The target is an orphan protein from Gammaproteobacteria.

Target sequence: MVNIAVNYDYPDELEFFERGFGLSDENDPDEGLFSYIYAYEDGSQLIVTHSPFGNISFSAKLISNGIVVFNIYQEYITAISFQAWSEEQVIRVYCNAKNIDTEFRVYYSPKPRIYVANT

Starting antibody Fv, numbered sequentially along each chain: VH: EVQLVESGGGLVQPGGSLRLSCAASGFKLSHRDMNWVRQAPGKGLEWVGEIEHEFKGGTTHYAESVKGRFTISRDDSKNSLYLQMNSLKTEDTAVYYCARVGLAGINRSNPGFNFAPWGQGTTVTVSS VL: DIVMTQTPLSLSVTPGQPASISCKSSQSLLNLLGRLLLNWVLQKPGQSPQRLIYEASNRDSGVPDRFSGSGSGTDFTLKISRVEAEDVGVYYCMQSLELLTFGQGTKLEIK

This is the structural model for those sequences.
């Protein structure tokens, strides 16, 4: 029997709130979806949704003027953590699919951006 | 409480079209993968197709027997799932169900995540 | 496509006696998180299908203790320890690892 055990550690609601996120309208704990929103002065919104159930997923979507600027969805997440790098605040997301470790980063402050790296 | 109610079935001639609806209550339809399943008279259950939840982009998948003829869609404002059936054949005669599948890995202490109700179904008869 | 094969296709059981239904999949139903994505569904006469067992061995709420599921990889079994009249119907195994596919069904009757 092959058991790919994932030690999944993720920030709780308080950790998101302390960093300036609120609850997203997509939040749906009864369906195992924990969704948070970060709002910018220009009216843009970064929506981050993760599920520790099913295939253990993470998504990040940036909406500006009603248009989706970026939208990433990944499964087989192994860890989610907040990091602070002098001028930027970032969510680091690790996943392992098909025995390939990857990391991507959702920078949320001061400006939203996505970085994807293979490791 | 989670409920699924199918409607729109009826009698139609071969080559005709019909649109089935599935009204969902008790959950946001766009947050779950949704499926159409059918059962011909006296036969077993057959998967027809799927629409993935919105975070996966709402991609659709179809059984080979219906591909190109059937289209699945949803309307989030009405919390409803649809099956557009075109070029109907007598082999499409069946009771049609919409269904959601429970989330894998949901533990026993949260039965709402793994509750997978079936609706009552709606009957489609394709006959000359 | 994952093919599901059920045996037997028909089963006639004296009330109070055990019943056993086998389901085999064409490939492993174990996902990357170690969960078996095999379900058992019952359709009673004149009714819609209803799920009995999820993840191979977990009973849904309200399903009597006499129902139990087991299995690993590609081989799965549904057991009814003591068949009752209300258990009549058609039992389907269903995999949910890649889309959905169903076994042919096993019709359970009381003799």

All structures and outcomes here come from a prediction model, and no binding was measured.

## Design 1: heavy Phe55 to Tyr

Changing heavy Phe55 to Tyr, in CDR-H2, made the modelled interaction much weaker. The phenyl ring had rested against target Glu26, Leu33, Thr49 and Tyr73, whereas the Tyr variant could not be placed reliably. Tyr adds only a hydroxyl, so this site may lack the room or the hydrogen-bond partner for one.

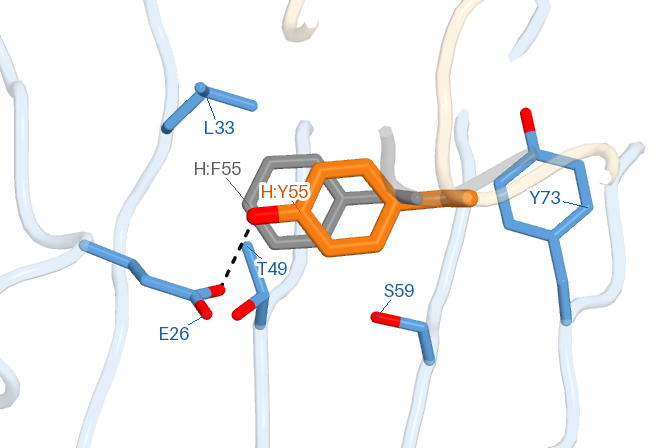
Heavy Phe55 (gray) to Tyr (orange), with target Glu26, Leu33, Thr49, Ser59 and Tyr73 in blue. Throughout, dashed lines are the polar contacts of just the one model drawn; the description keeps to bonds found in a majority of the models.

## Design 2: heavy Lys56 to Tyr

Next door, heavy Lys56 to Tyr gave a large predicted loss. Lys had lain against target Tyr73 and formed a salt bridge with target Glu75. With Tyr, the model found no convincing arrangement, plausibly because a neutral ring cannot replace a flexible chain with a charged tip.

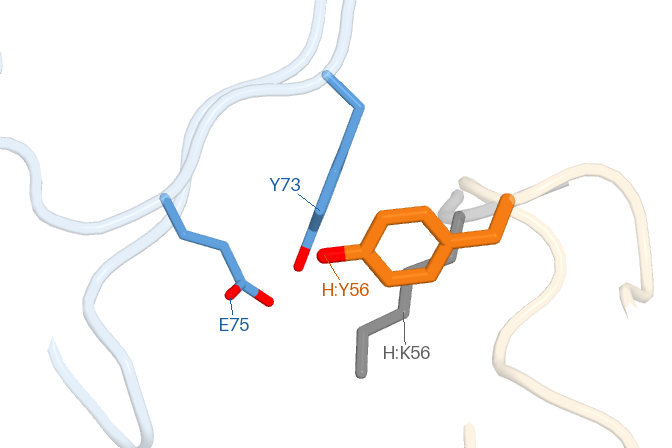
Heavy Lys56 to Tyr, overlaid on the earlier pose, beside target Tyr73 and Glu75.

## Design 3: light Leu32 to Pro

Light Leu32 to Pro, in CDR-L1, was computed to be favorable and entered the working design. Both residues touched target Tyr76, and heavy Lys28 even lost its hydrogen bond to the backbone of target Asp25, so the contacts do not explain the gain. Proline restricts backbone rotation and may have steadied the loop.

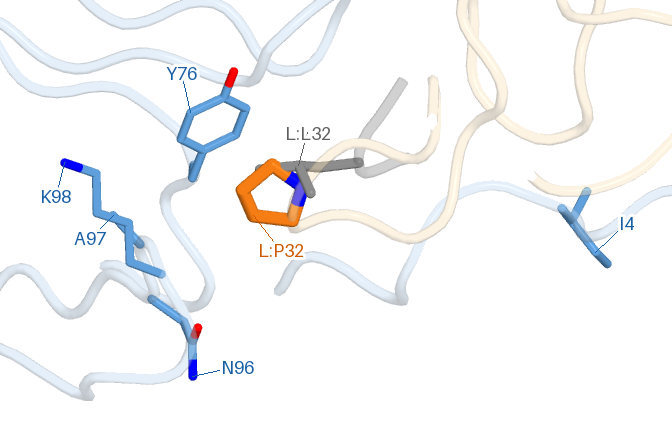
Light Leu32 to Pro near target Tyr76, Asn96, Ala97 and Lys98.

## Design 4: heavy Ile106 to Gly

With heavy Ile106 changed to Gly, in CDR-H3, the antibody outperformed the working design in silico, and the change was kept. Ile had only grazed target Phe53, and Gly made no lasting contact. Removing a branched side chain that did little may have let the loop settle more easily.

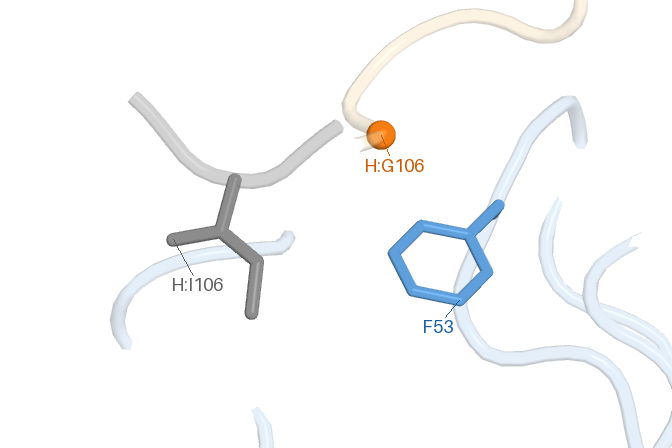
Heavy Ile106 to Gly near target Phe53, with the old binder overlaid on the new pose.

## Design 5: light Arg35 to His

Light Arg35 to His, in CDR-L1, left the modelled interaction essentially unchanged and was not adopted. Neither side chain engaged the target consistently, so there was apparently little to lose.

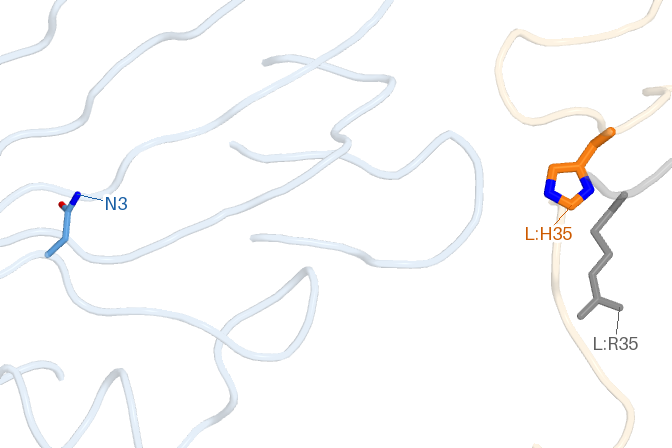
Light Arg35 to His, with target Asn3.

## Design 6: light Asn31 to Met

Light Asn31 to Met, also in CDR-L1, was far inferior by the score. Asn had brushed target Asn55, while Met leaned on target Tyr76 and the antibody shifted. Light Leu33 reached target Tyr8, but heavy His31 lost its hydrogen bond to target Glu26. Heavy Glu54 also moved away from that like charge. The new packing and any relief of repulsion seem not to have repaid the displacement.

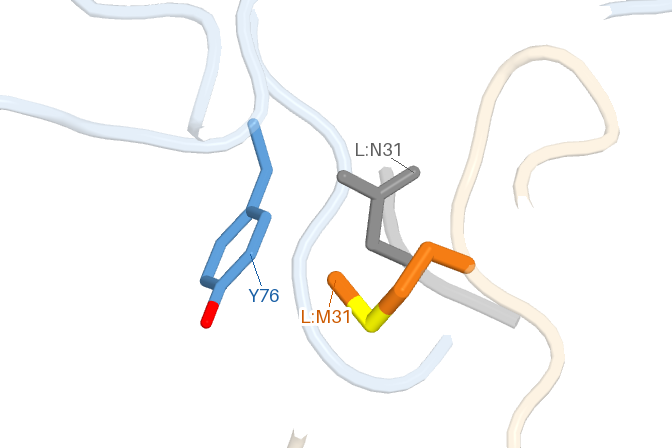
Light Asn31 to Met near target Tyr76, with the old binder overlaid on the new pose.

## Design 7: heavy Arg108 to Glu

Heavy Arg108 to Glu, in CDR-H3, was computed to be neutral and was set aside. Neither residue held a contact with the target, which probably explains why even a charge reversal mattered so little.

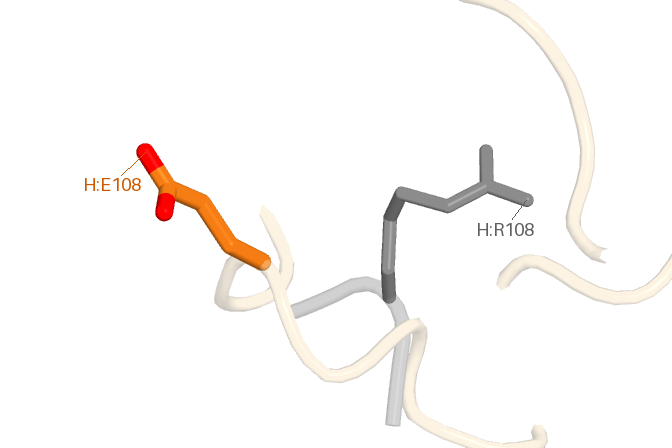
Heavy Arg108 to Glu, with the old binder overlaid on the new pose and no target residue nearby.

## Design 8: heavy His53 to Asn

Changing heavy His53 to Asn, in CDR-H2, brought a predicted gain, and it joined light Pro32 and heavy Gly106 in the working design. His had pressed against target Tyr73, whereas Asn had no stable contact. A lost contact does not itself explain a gain, but the smaller residue may have eased crowding around that ring, which heavy Phe55 and Lys56 also touched.

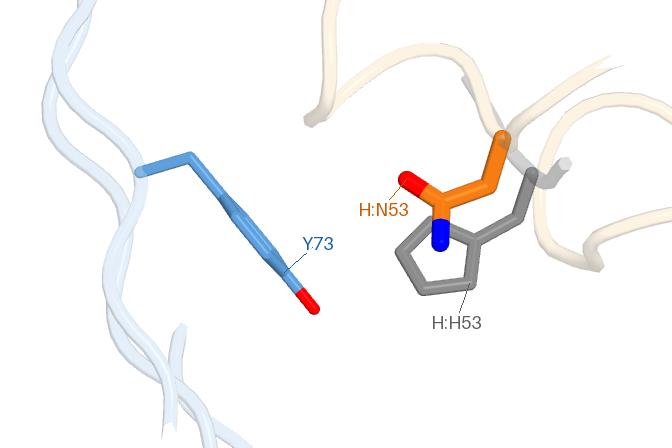
Heavy His53 to Asn beside target Tyr73.

## Design 9: light Asn31 to Ile

Light Asn31 to Ile weakened the modelled interaction. Asn had lightly touched target Asn55 and Tyr76, while Ile settled against the latter and the antibody moved. Heavy Asn107 gained a hydrogen bond to the backbone of target Asp30, but heavy Phe113 left target Gly32 and Phe53. The bond from heavy Lys28 to target Asp25, which had returned in the working design, also broke. Like Met, this hydrophobic residue may have pulled the wider interface out of register.

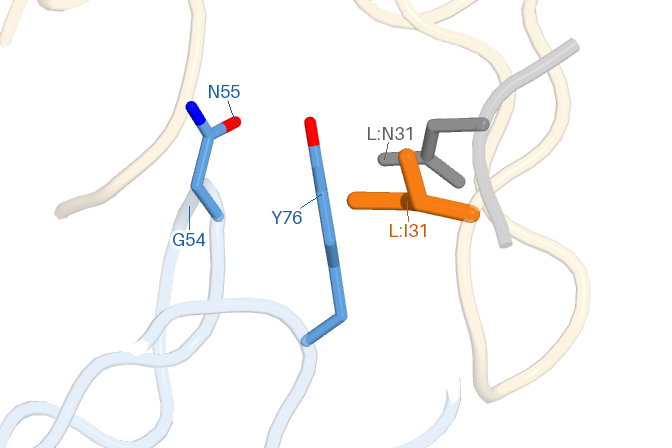
Light Asn31 to Ile near target Gly54, Asn55 and Tyr76.

## Design 10: light Arg35 to His

Retried on the updated working design, light Arg35 to His was again level by the score and was not kept. By now Arg formed a hydrogen bond to the backbone of target Gly54. His lost it, and heavy Lys28 lost its bond to target Asp25, suggesting that neither contributed much.

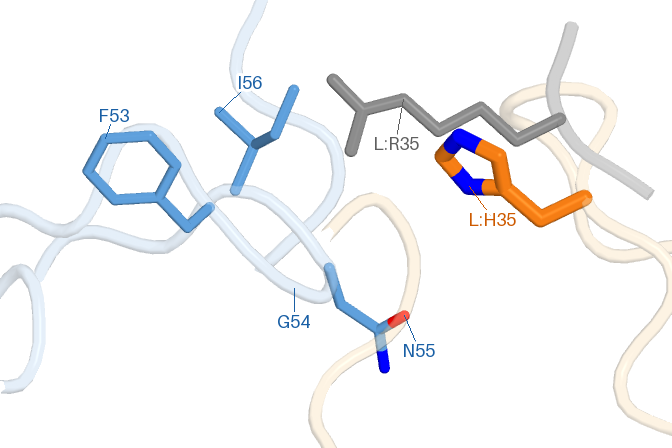
Light Arg35 to His beside target Phe53, Gly54, Asn55 and Ile56.

## Design 11: heavy Arg108 to Glu

Repeating heavy Arg108 to Glu produced neither a predicted gain nor a loss. Both side chains still lacked a regular partner on the target, and Arg stayed.

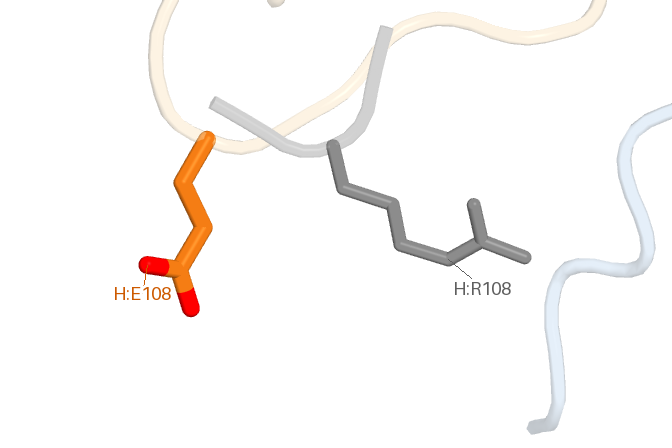
Heavy Arg108 to Glu, with no target residue close enough to draw.

## Design 12: heavy Gly112 to Asp

Heavy Gly112 to Asp, in CDR-H3, roughly matched the working design in silico and was not carried forward. Neither residue kept hold of the target. Heavy Lys28 lost its bond to target Asp25 and heavy His31 its packing against target Glu26, at no evident cost.

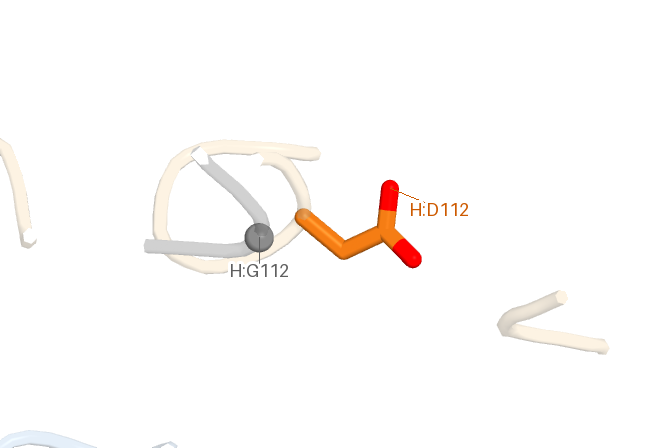
Heavy Gly112 to Asp, with no target residue within drawing range.

## Design 13: light Pro32 to Glu

Light Pro32 to Glu was computed to be unfavorable. Glu kept the contact with target Tyr76, reached target Ala97 and Lys98, and hydrogen-bonded to the latter's backbone. However, the antibody shifted: heavy Pro111 met target Phe53, while heavy His31 lost its packing against target Asp28 and heavy Phe113 left target Glu31 and Gly32. The extra local contacts may have come at the expense of loop shape and overall fit.

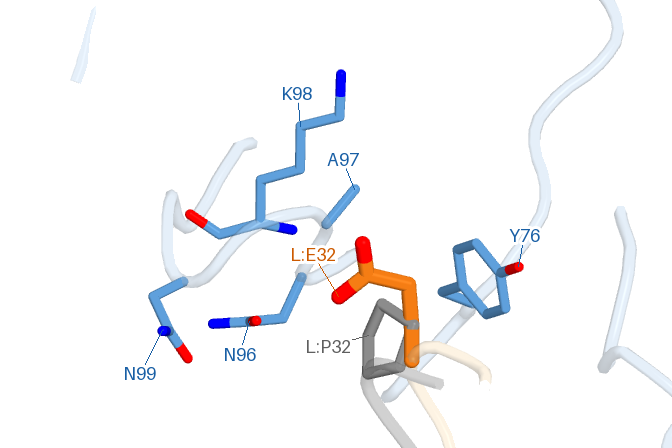
Light Pro32 to Glu near target Tyr76, Ala97 and Lys98.

## Design 14: heavy Phe113 to Tyr

Changing heavy Phe113 to Tyr, in CDR-H3, left the modelled interaction about as strong, and Phe was retained. Phe had lain against target Glu31, Gly32 and Phe53, whereas Tyr made no persistent contact in a shifted complex. The contacts do not explain this tolerance, though the ring may have mattered less than it appeared to.

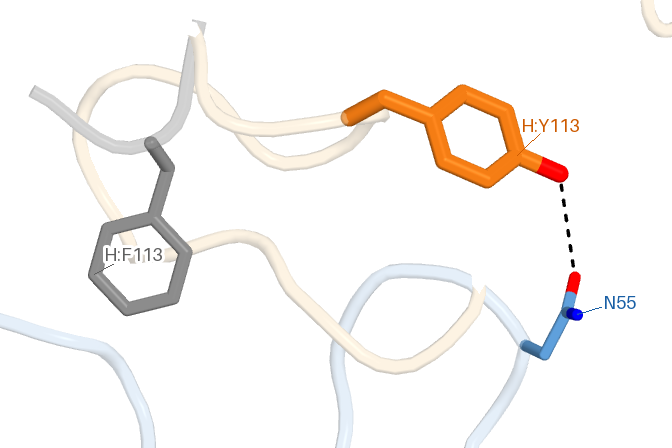
Heavy Phe113 to Tyr near target Asn55, with the old binder overlaid on the new pose.

## Design 15: light Arg35 to Lys

Light Arg35 to Lys was comparable by the score and was left out. Lys preserved the charge but not the hydrogen bond to target Gly54. The antibody moved and heavy Phe113 lost its packing, a further hint that both interactions were dispensable.

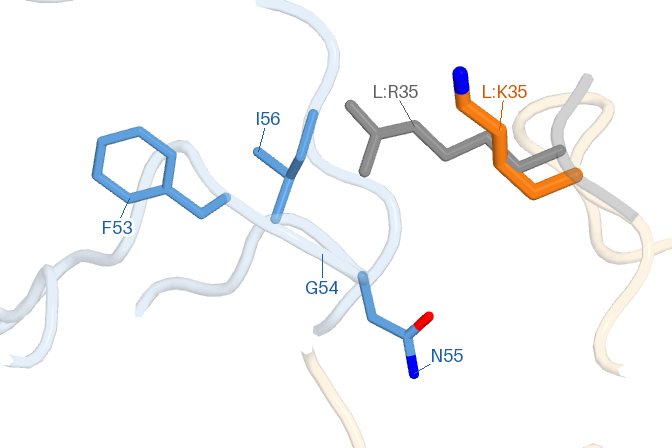
Light Arg35 to Lys beside target Phe53, Gly54, Asn55 and Ile56.

## Design 16: heavy Arg100 to Gly

Heavy Arg100 to Gly, in CDR-H3, underperformed in silico. The salt bridge to target Glu31 vanished, and in the repositioned complex heavy His31 parted from target Glu26. Heavy Lys28 traded its bond to target Asp25 for a salt bridge with target Asp28 and a backbone hydrogen bond to target Glu31. These apparently could not replace Arg as an anchor on this acidic loop.

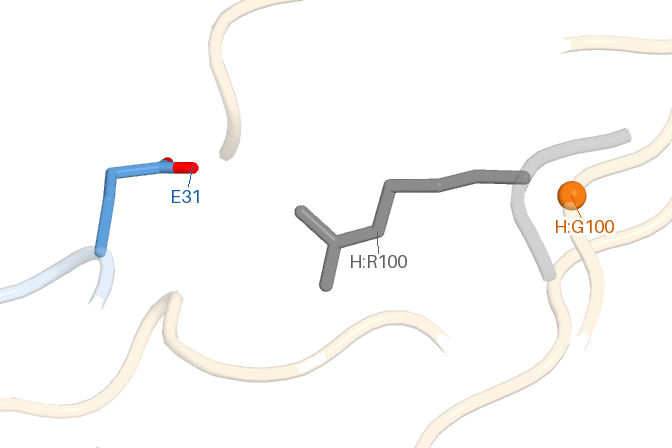
Heavy Arg100 to Gly beside target Glu31.

## Design 17: heavy Phe55 to Asn

Heavy Phe55 to Asn caused a large predicted loss. Of the ring's partners, Asn retained only target Thr49. The antibody shifted, bringing heavy Leu103 onto target Phe53 but breaking the hydrogen bonds from heavy Lys28 and His31 to target Asp25 and Glu26. Together with the Tyr result, this suggests a site suited to a large, wholly nonpolar side chain.

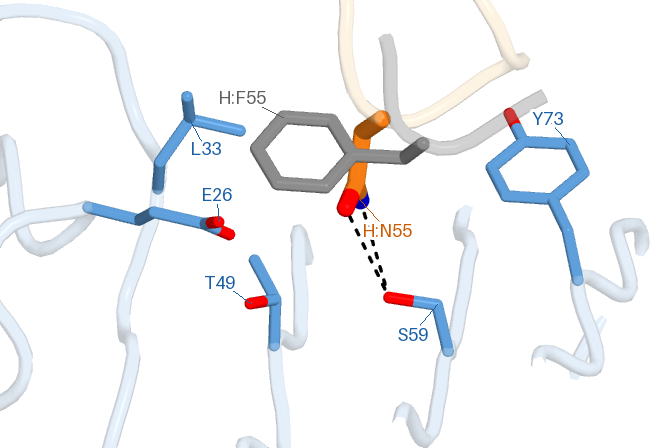
Heavy Phe55 to Asn among target Glu26, Leu33, Thr49, Ser59 and Tyr73.

## The final design and what the predictions favor

Design 8 was the best overall. It combined light Leu32 to Pro, heavy Ile106 to Gly and heavy His53 to Asn, and its modelled interaction was far stronger than at the start, with a confidently predicted interface.

Final sequence: VH: EVQLVESGGGLVQPGGSLRLSCAASGFKLSHRDMNWVRQAPGKGLEWVGEIENEFKGGTTHYAESVKGRFTISRDDSKNSLYLQMNSLKTEDTAVYYCARVGLAGGNRSNPGFNFAPWGQGTTVTVSS VL: DIVMTQTPLSLSVTPGQPASISCKSSQSLLNPLGRLLLNWVLQKPGQSPQRLIYEASNRDSGVPDRFSGSGSGTDFTLKISRVEAEDVGVYYCMQSLELLTFGQGTKLEIK

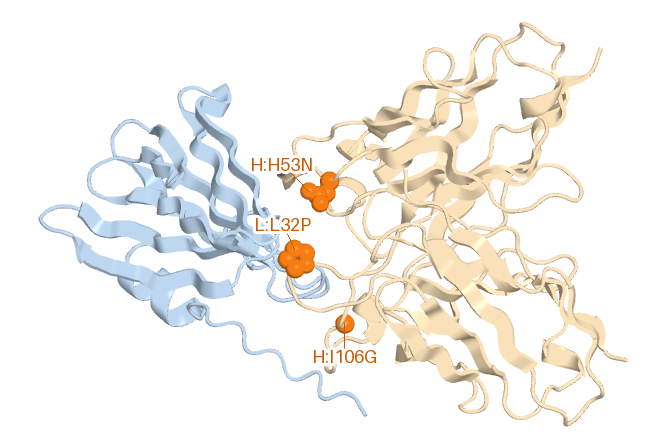
The final complex, with the target pale blue, the binder pale orange and the changed side chains as orange spheres.

The predictions most clearly favor a plain aromatic ring at heavy 55, against target Leu33, Thr49 and Tyr73, and long positive side chains at heavy 56 and 100, paired with target Glu75 and Glu31. Heavy His31 and Arg32 also engaged the target's acidic loop, heavy Ala104 bonded backbone to backbone with target Gly54, and light Leu33 covered target Asn55, Ile56 and Tyr76, but these positions were never varied.

Around this core, the predictions favor compact residues: Pro at light 32, Gly at heavy 106 and Asn at heavy 53. The changes tried at light 35 and heavy 108, 112 and 113 made little difference. The predictions argue against polar groups at heavy 55, removing the charge at heavy 56 or 100, hydrophobic replacements for light Asn31, and Glu at light 32. A new contact is best judged together with what it displaces across the rest of the interface.